The target is an endonuclease domain-containing protein from an uncultured Selenomonas species, and the sequence used may cover just one domain. Its site spans helices, strands and loops, with aromatic side chains lying among charged, mostly basic ones.

Target sequence: MRHFRATPYAKARSKELRRDMTASERHLWYDYLSKHTPRFHRQRPIGPYVADFFCPDATLIIELDGDVHGGEAQIQHDDQRTHYLENYGFRIIRFRSKDIFKNFEGICAEIENAIGDPTIKGKRY

Starting design, a 90-residue minibinder: MKEVLRKIDFTEMRINFNEQFHEQDTDDFKDASKELDELKKNGKKKSKKKVQFEKDSHNNIKGDLEDAPKLKKELKELKKELKKLEKEMQ

The two are predicted to dock like this:
Amino acid sequence: MRHFRATPYAKARSKELRRDMTASERHLWYDYLSKHTPRFHRQRPIGPYVADFFCPDATLIIELDGDVHGGEAQIQHDDQRTHYLENYGFRIIRFRSKDIFKNFEGICAEIENAIGDPTIKGKRY
Amino acid sequence: MKEVLRKIDFTEMRINFNEQFHEQDTDDFKDASKELDELKKNGKKKSKKKVQFEKDSHNNIKGDLEDAPKLKKELKELKKELKKLEKEMQ
């Protein structure tokens, strides 16, 4: 059975990131995701990576790009990360950090749409 | 029948994720419980938001741990339903 169990590095990194979330991550968590049904988790370690937010019931990962400290990745690293996660069946949606502040209601609507029916909205790539 | 098959596929994926996250969730639950206890024990309530933040995280992990046996039961029921449908179509 293939495993995506967190590496020791990713586990340590996730604790660090939980303690020191960015402003956009705090906004999305506090004002939307923390009491959401279905449930989300923040800074979830998956294999060698740390997902910004993860909904197990929807198999959905949310990533905030443009974060200078912890969420930013080079294009090449983003491709490897995406391939790894999708190979295990995770779905990934990404938002720019500034859009969290500029278009919060639109971001929340896109998240609800992605949670909707996992077999209809291209969740099986 | 297409709906039952779709539900089986989705439930099996959720079970696989749940099993692979189980050890981490158990550790994270203990850590979150400890952090919440320390926030309450300090006697100086710096921020209600910080306490609520940790409480929400703690409850979400607990929910995922409690869902594990429910998912396996749901899968069994779906497979029984599929078997009945397959017999009815023959």

All structures and outcomes here are computed predictions, not measurements. Each design is made from and compared with the baseline, the best design so far.

The first design combines E23F, Q24L and N60G. In the starting binder, E23 forms a salt bridge with target R5, Q24 rests on target P45, and N60 contacts target R39 and hydrogen-bonds to the F40 backbone. It scores far below the baseline and has no reliable pose. Lost polar contacts and a helix-loosening glycine could both contribute.

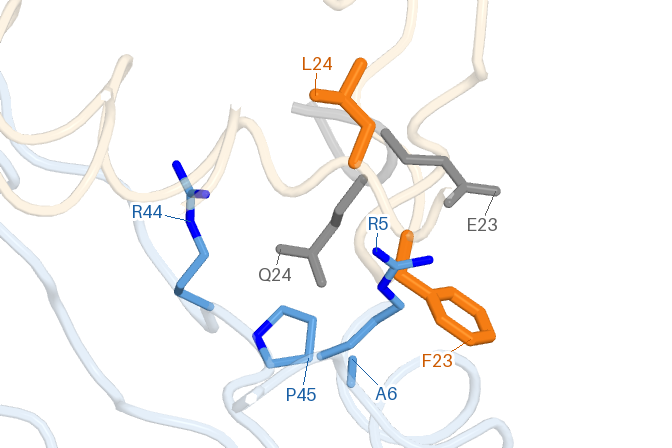
E23F and Q24L near target R5, A6, R44 and P45, with old side chains gray, new ones orange and target residues blue. Each close-up shows one of several predicted models, with close polar atoms joined by dashes; the description keeps to bonds found in a majority of the models.

Q52Y alone replaces a glutamine on the binder's second helix that lies against target K35. The result falls far below the baseline. The binder cannot be placed with confidence, so poor accommodation of the larger ring is only a guess.

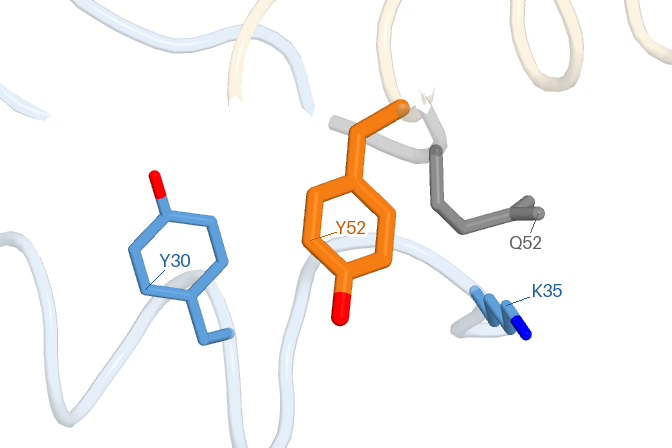
Q52Y beside target Y30 and K35.

Next come Q20N, F21H and N60Q. Binder Q20 hydrogen-bonds to the backbone of target R2 and F4, F21 sits among target F4, R44, I46, F54 and F90, and N60 reaches the target's F40 backbone. This design scores below the baseline, with an uncertain pose. Altered amide lengths may spoil the hydrogen bonds, although no single change can be blamed.

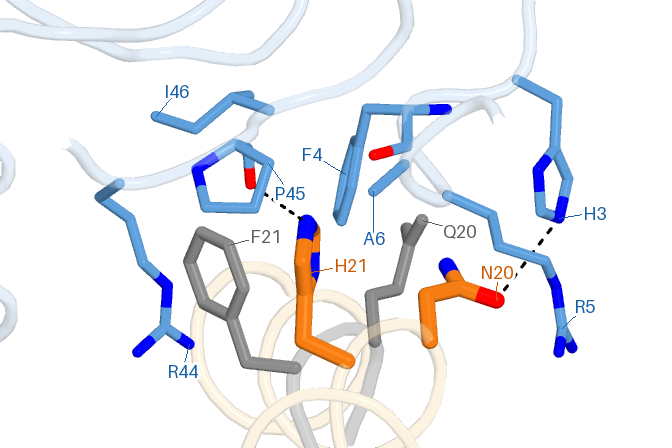
F21H and Q20N with target F4, R44, I46 and their neighbors.

E54K reverses the charge of a second-helix glutamate paired with target R42. It scores below the baseline. No dependable pose emerges, but a lysine near that arginine would plausibly be repelled.

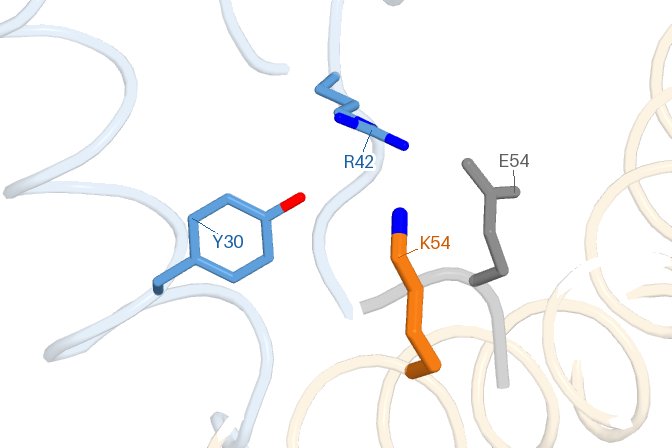
E54K with target Y30 and R42.

Q24A, Q52N and D56Y alter binder residues that touch, respectively, target P45, target K35, and target S34 and K35. Together they land far below the baseline. The placement is unresolved, leaving no contacts to explain the drop.

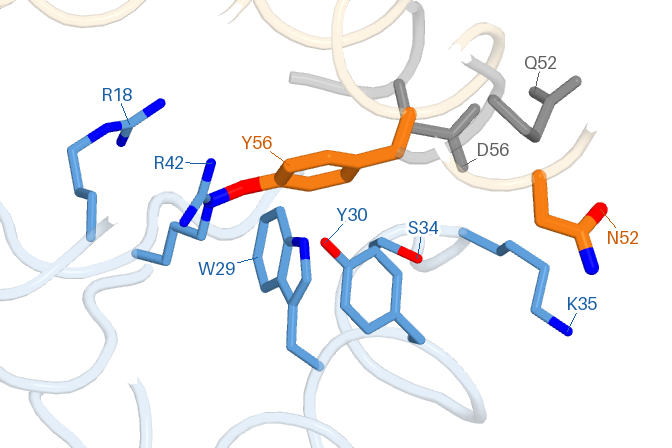
D56Y and Q52N near target W29, Y30, S34 and K35.

F21R puts a charge on the first helix, in place of the ring lodged among target F4, R44, I46, F54 and F90. The design scores about level with the baseline and is not kept. The binder shifts, laying R21 against target H41, R44 and P56. Binder Q20 and Q24 gain hydrogen bonds to the target's A6 backbone and R44, while F17 leaves target T59, Y88 and G89. These gains and losses may cancel.

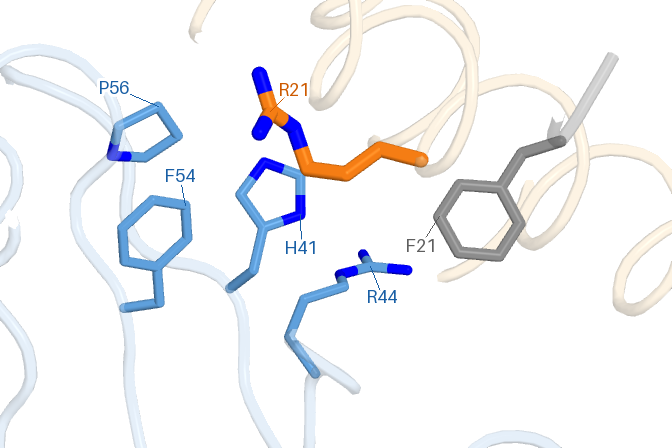
F21R among target H41, R44, F54 and P56.

Another design joins F17V, Q24H, D25E and N60G. Binder F17 covers target F4, T59 and Y88 through F90, Q24 meets target P45, D25 pairs with target R44, and N60 holds the target's F40 backbone. It comes in below the baseline, without a trustworthy pose. One possible cause is that valine is too small to cover the aromatic patch.

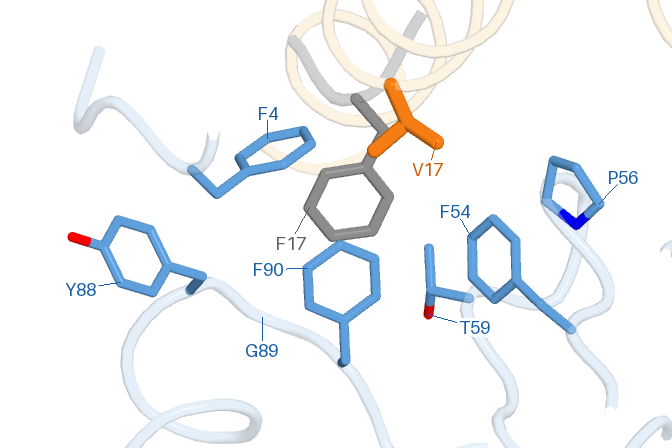
F17V facing target F4, F54, Y88, F90 and nearby residues.

F17W, Q24E, S57V and D64A involve both helices. Binder F17 and Q24 occupy the target's aromatic patch and P45, S57 hydrogen-bonds to target R42, and D64 engages target R39, H41 and R44. The combination scores far above the baseline, and all four changes carry forward. In a shifted pose, W17 nestles against target F4, F54, P56 and F90, and V57 against target W29 and Y30. E24 only grazes target K11, as A64 does target R39 and H41. Better nonpolar packing may outweigh the lost salt bridges, but the credit belongs to the set.

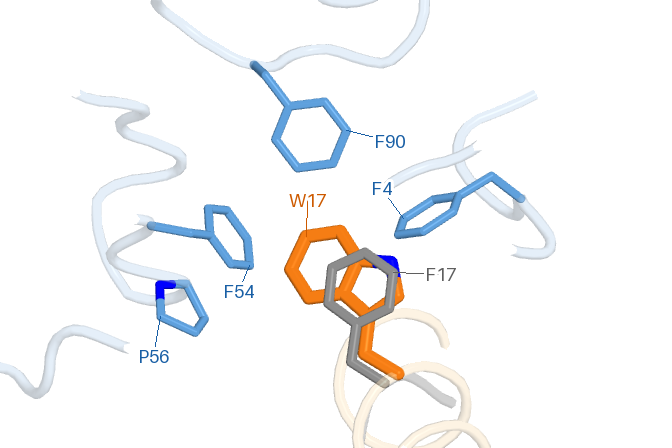
F17W with target F4, F54, P56 and F90.

On this baseline, E24H, F53I and N60W replace the glutamate near target K11, a ring against target Y30, and the asparagine touching target W29, R39 and the F40 backbone. The design scores far below it, and its pose is unreliable. Tryptophan may be too bulky for the asparagine's place, and isoleucine may pack less well than the ring.

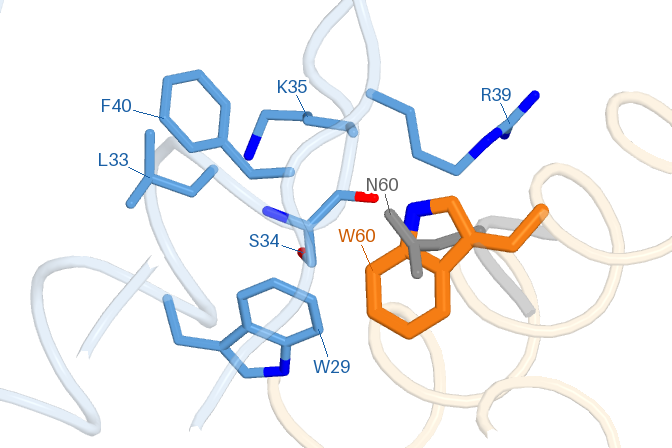
N60W near target W29, S34, R39 and F40.

M13I, N16K, N60E and A64D follow. Binder M13 and N16 have no consistent partners, N60 bonds to the target's F40 backbone, and A64 skims target R39 and H41. This set also scores far below the baseline, with no settled placement. Glutamate cannot donate a hydrogen bond as asparagine does, which may be part of the cost.

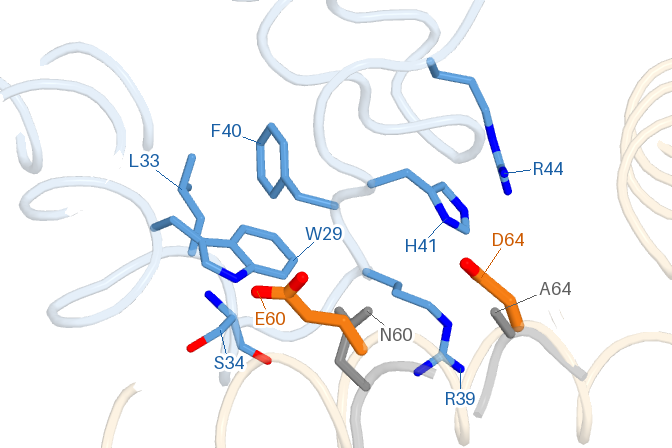
N60E and A64D with target R39, F40, H41 and R44.

Q20R, D28Q and N60H change three polar contacts: binder Q20 with the backbone of target F4 and A6, D28 with target R18, and N60 with the backbone of target F40. The outcome is far below the baseline. New contacts cannot be assigned, though adding positive charge toward a basic surface is probably unhelpful.

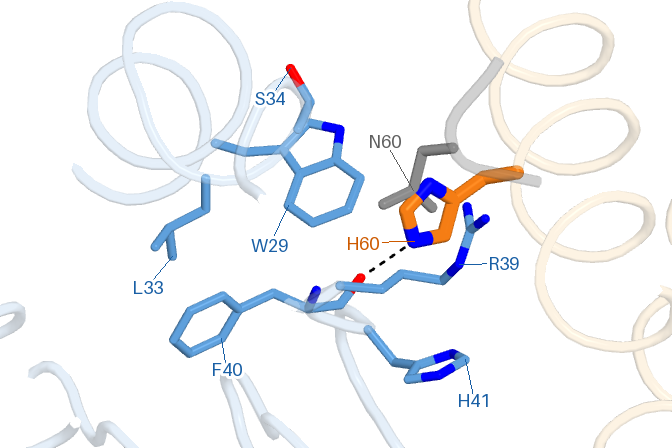
N60H beside target W29, R39, F40 and H41.

R14E, D25M, E54A and N59D come together. Binder R14 and D25 form salt bridges with target D57 and R44, while E54 and N59 brush target Y30 and R39. The design scores below the baseline. E14 still touches target P56 but brings a like charge close to target D57. M25 scarcely reaches target R44, A54 has no steady partner, and D59 stays marginal. Losing both salt bridges is the likeliest explanation.

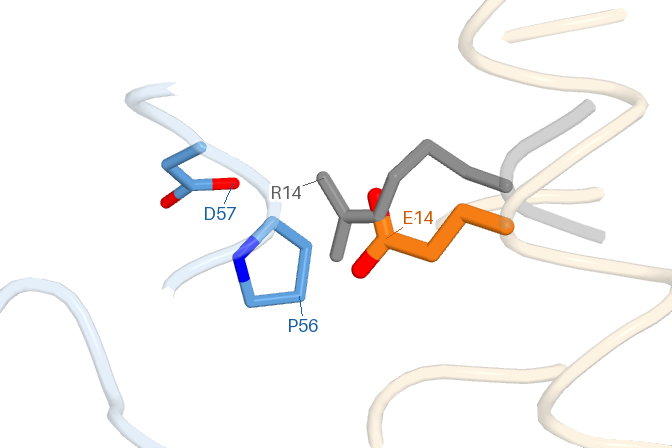
R14E next to target P56 and D57.

F10H, W17F and D37K all lie on the first helix, where F10 leans on target T59, W17 fills the aromatic patch, and D37 makes no lasting contact. The design scores above the baseline and replaces it. H10 hydrogen-bonds to the backbone of target D57, the restored F17 keeps tryptophan's partners and adds target T59, and K37 stays unengaged. Elsewhere, binder F21 gains target I46 and E23 pairs with target K11, though D28 loses target R18. The new hydrogen bond and repacking may both help, but neither is tested separately.

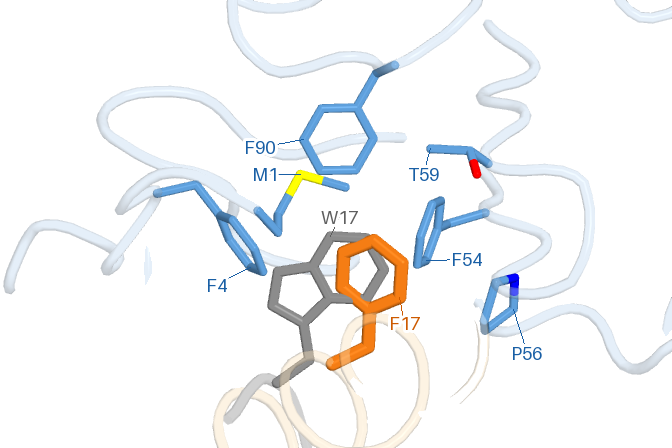
W17F among target F4, F54, P56, T59 and F90.

The next changes are N16Q, F17H, Q20I and E54Q. Binder N16 just reaches target M1, F17 sits in the aromatic patch, Q20 touches target F4, and E54 hydrogen-bonds to target Y30. They score below the baseline. The pose moves, leaving Q16 and Q54 without steady contacts and I20 against target F4 and R5. H17 keeps target F4 and F90 and bonds to the Y88 backbone, but gives up F54, P56 and T59. A polar ring may suit this patch less well.

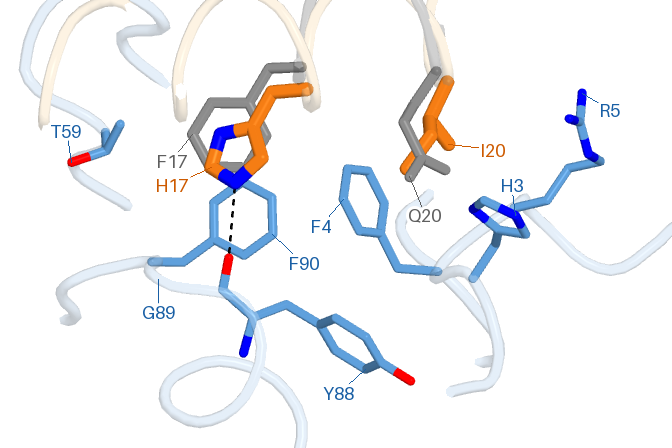
F17H and Q20I with target F4, R5, Y88 and F90.

E24R, N60P and A64G replace a glutamate against target R18, R44 and P45, an asparagine bonded to the backbone of target S34 and F40, and an alanine at the edge of target R39 and H41. The design ends far below the baseline and lacks a credible pose. Arginine would face other arginines, and proline and glycine could destabilize the second helix.

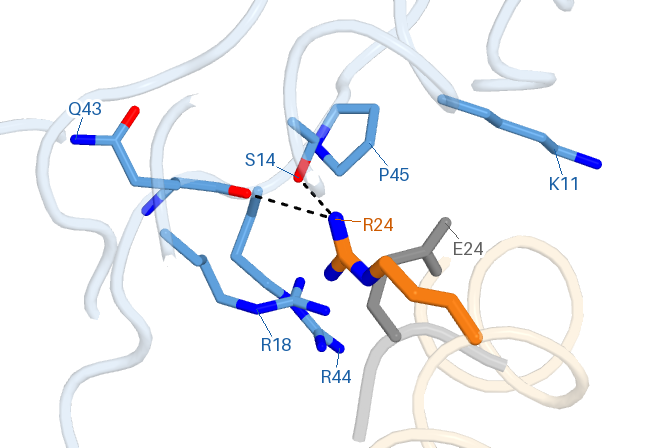
E24R near target K11, R18, R44 and P45.

E54P changes only the second-helix glutamate that packs against and hydrogen-bonds to target Y30. It scores above the baseline and is kept. P54 has no steady contact, but the binder shifts: H10 gains packing with target D57, M13 with target F90, and F17 with target I46, while F17 leaves target P56 and F21 leaves target P45. Proline may reshape the helix and so reseat the binder, though its own contacts do not explain the gain.

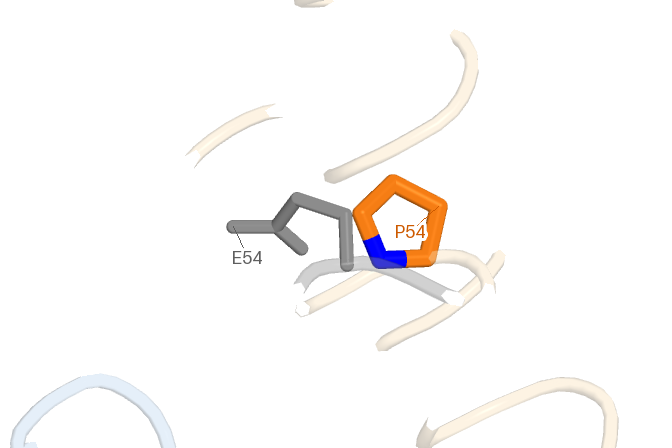
Close-up of E54P on the binder.

This last design is the best overall and scores far above the start, with a confidently predicted interface. It carries F10H, Q24E, D37K, E54P, S57V and D64A.

Final sequence: MKEVLRKIDHTEMRINFNEQFHEEDTDDFKDASKELKELKKNGKKKSKKKVQFPKDVHNNIKGALEDAPKLKKELKELKKELKKLEKEMQ

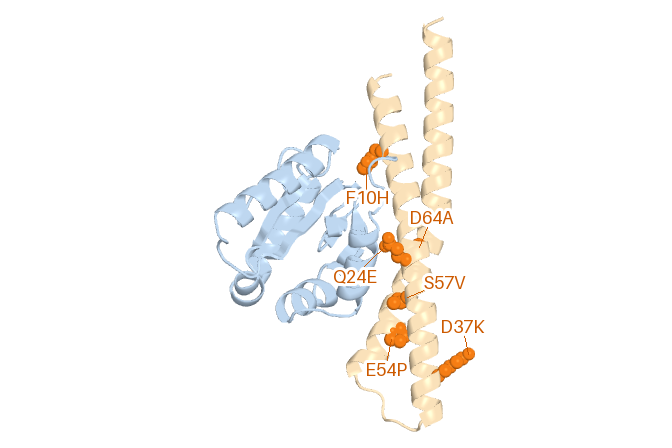
The final complex, with the target pale blue, the binder pale orange and side chains that differ from the start as orange spheres.

The predictions favor a first helix that covers the target's F4, I46, F54 and F90 with a large hydrophobic ring at position 17. Phenylalanine and tryptophan both appear there in improved designs, whereas valine and histidine do not. Binder M13 and F21 extend the packing, though position 21 tolerates arginine in the starting design. At one end, binder H10 and R14 give target D57 a backbone hydrogen bond and a positive partner. Toward the other, acids at binder positions 24, 25, 27, 28, 31 and 35 meet target K15, R18, R19 and R44.

On the second helix, the favored design sets Q52 and D56 against target Y30, F53 against target R18 and R19, K49 against target D20, and E66 and D67 against target R39. Single changes support proline at binder position 54 and argue against lysine there or tyrosine at 52. Grouped changes give weaker warnings against placing like charges together, as at positions 14 and 24, and against replacing binder N60. Every design that replaces it scores below its baseline, although it is never changed alone and is not among the final contacts.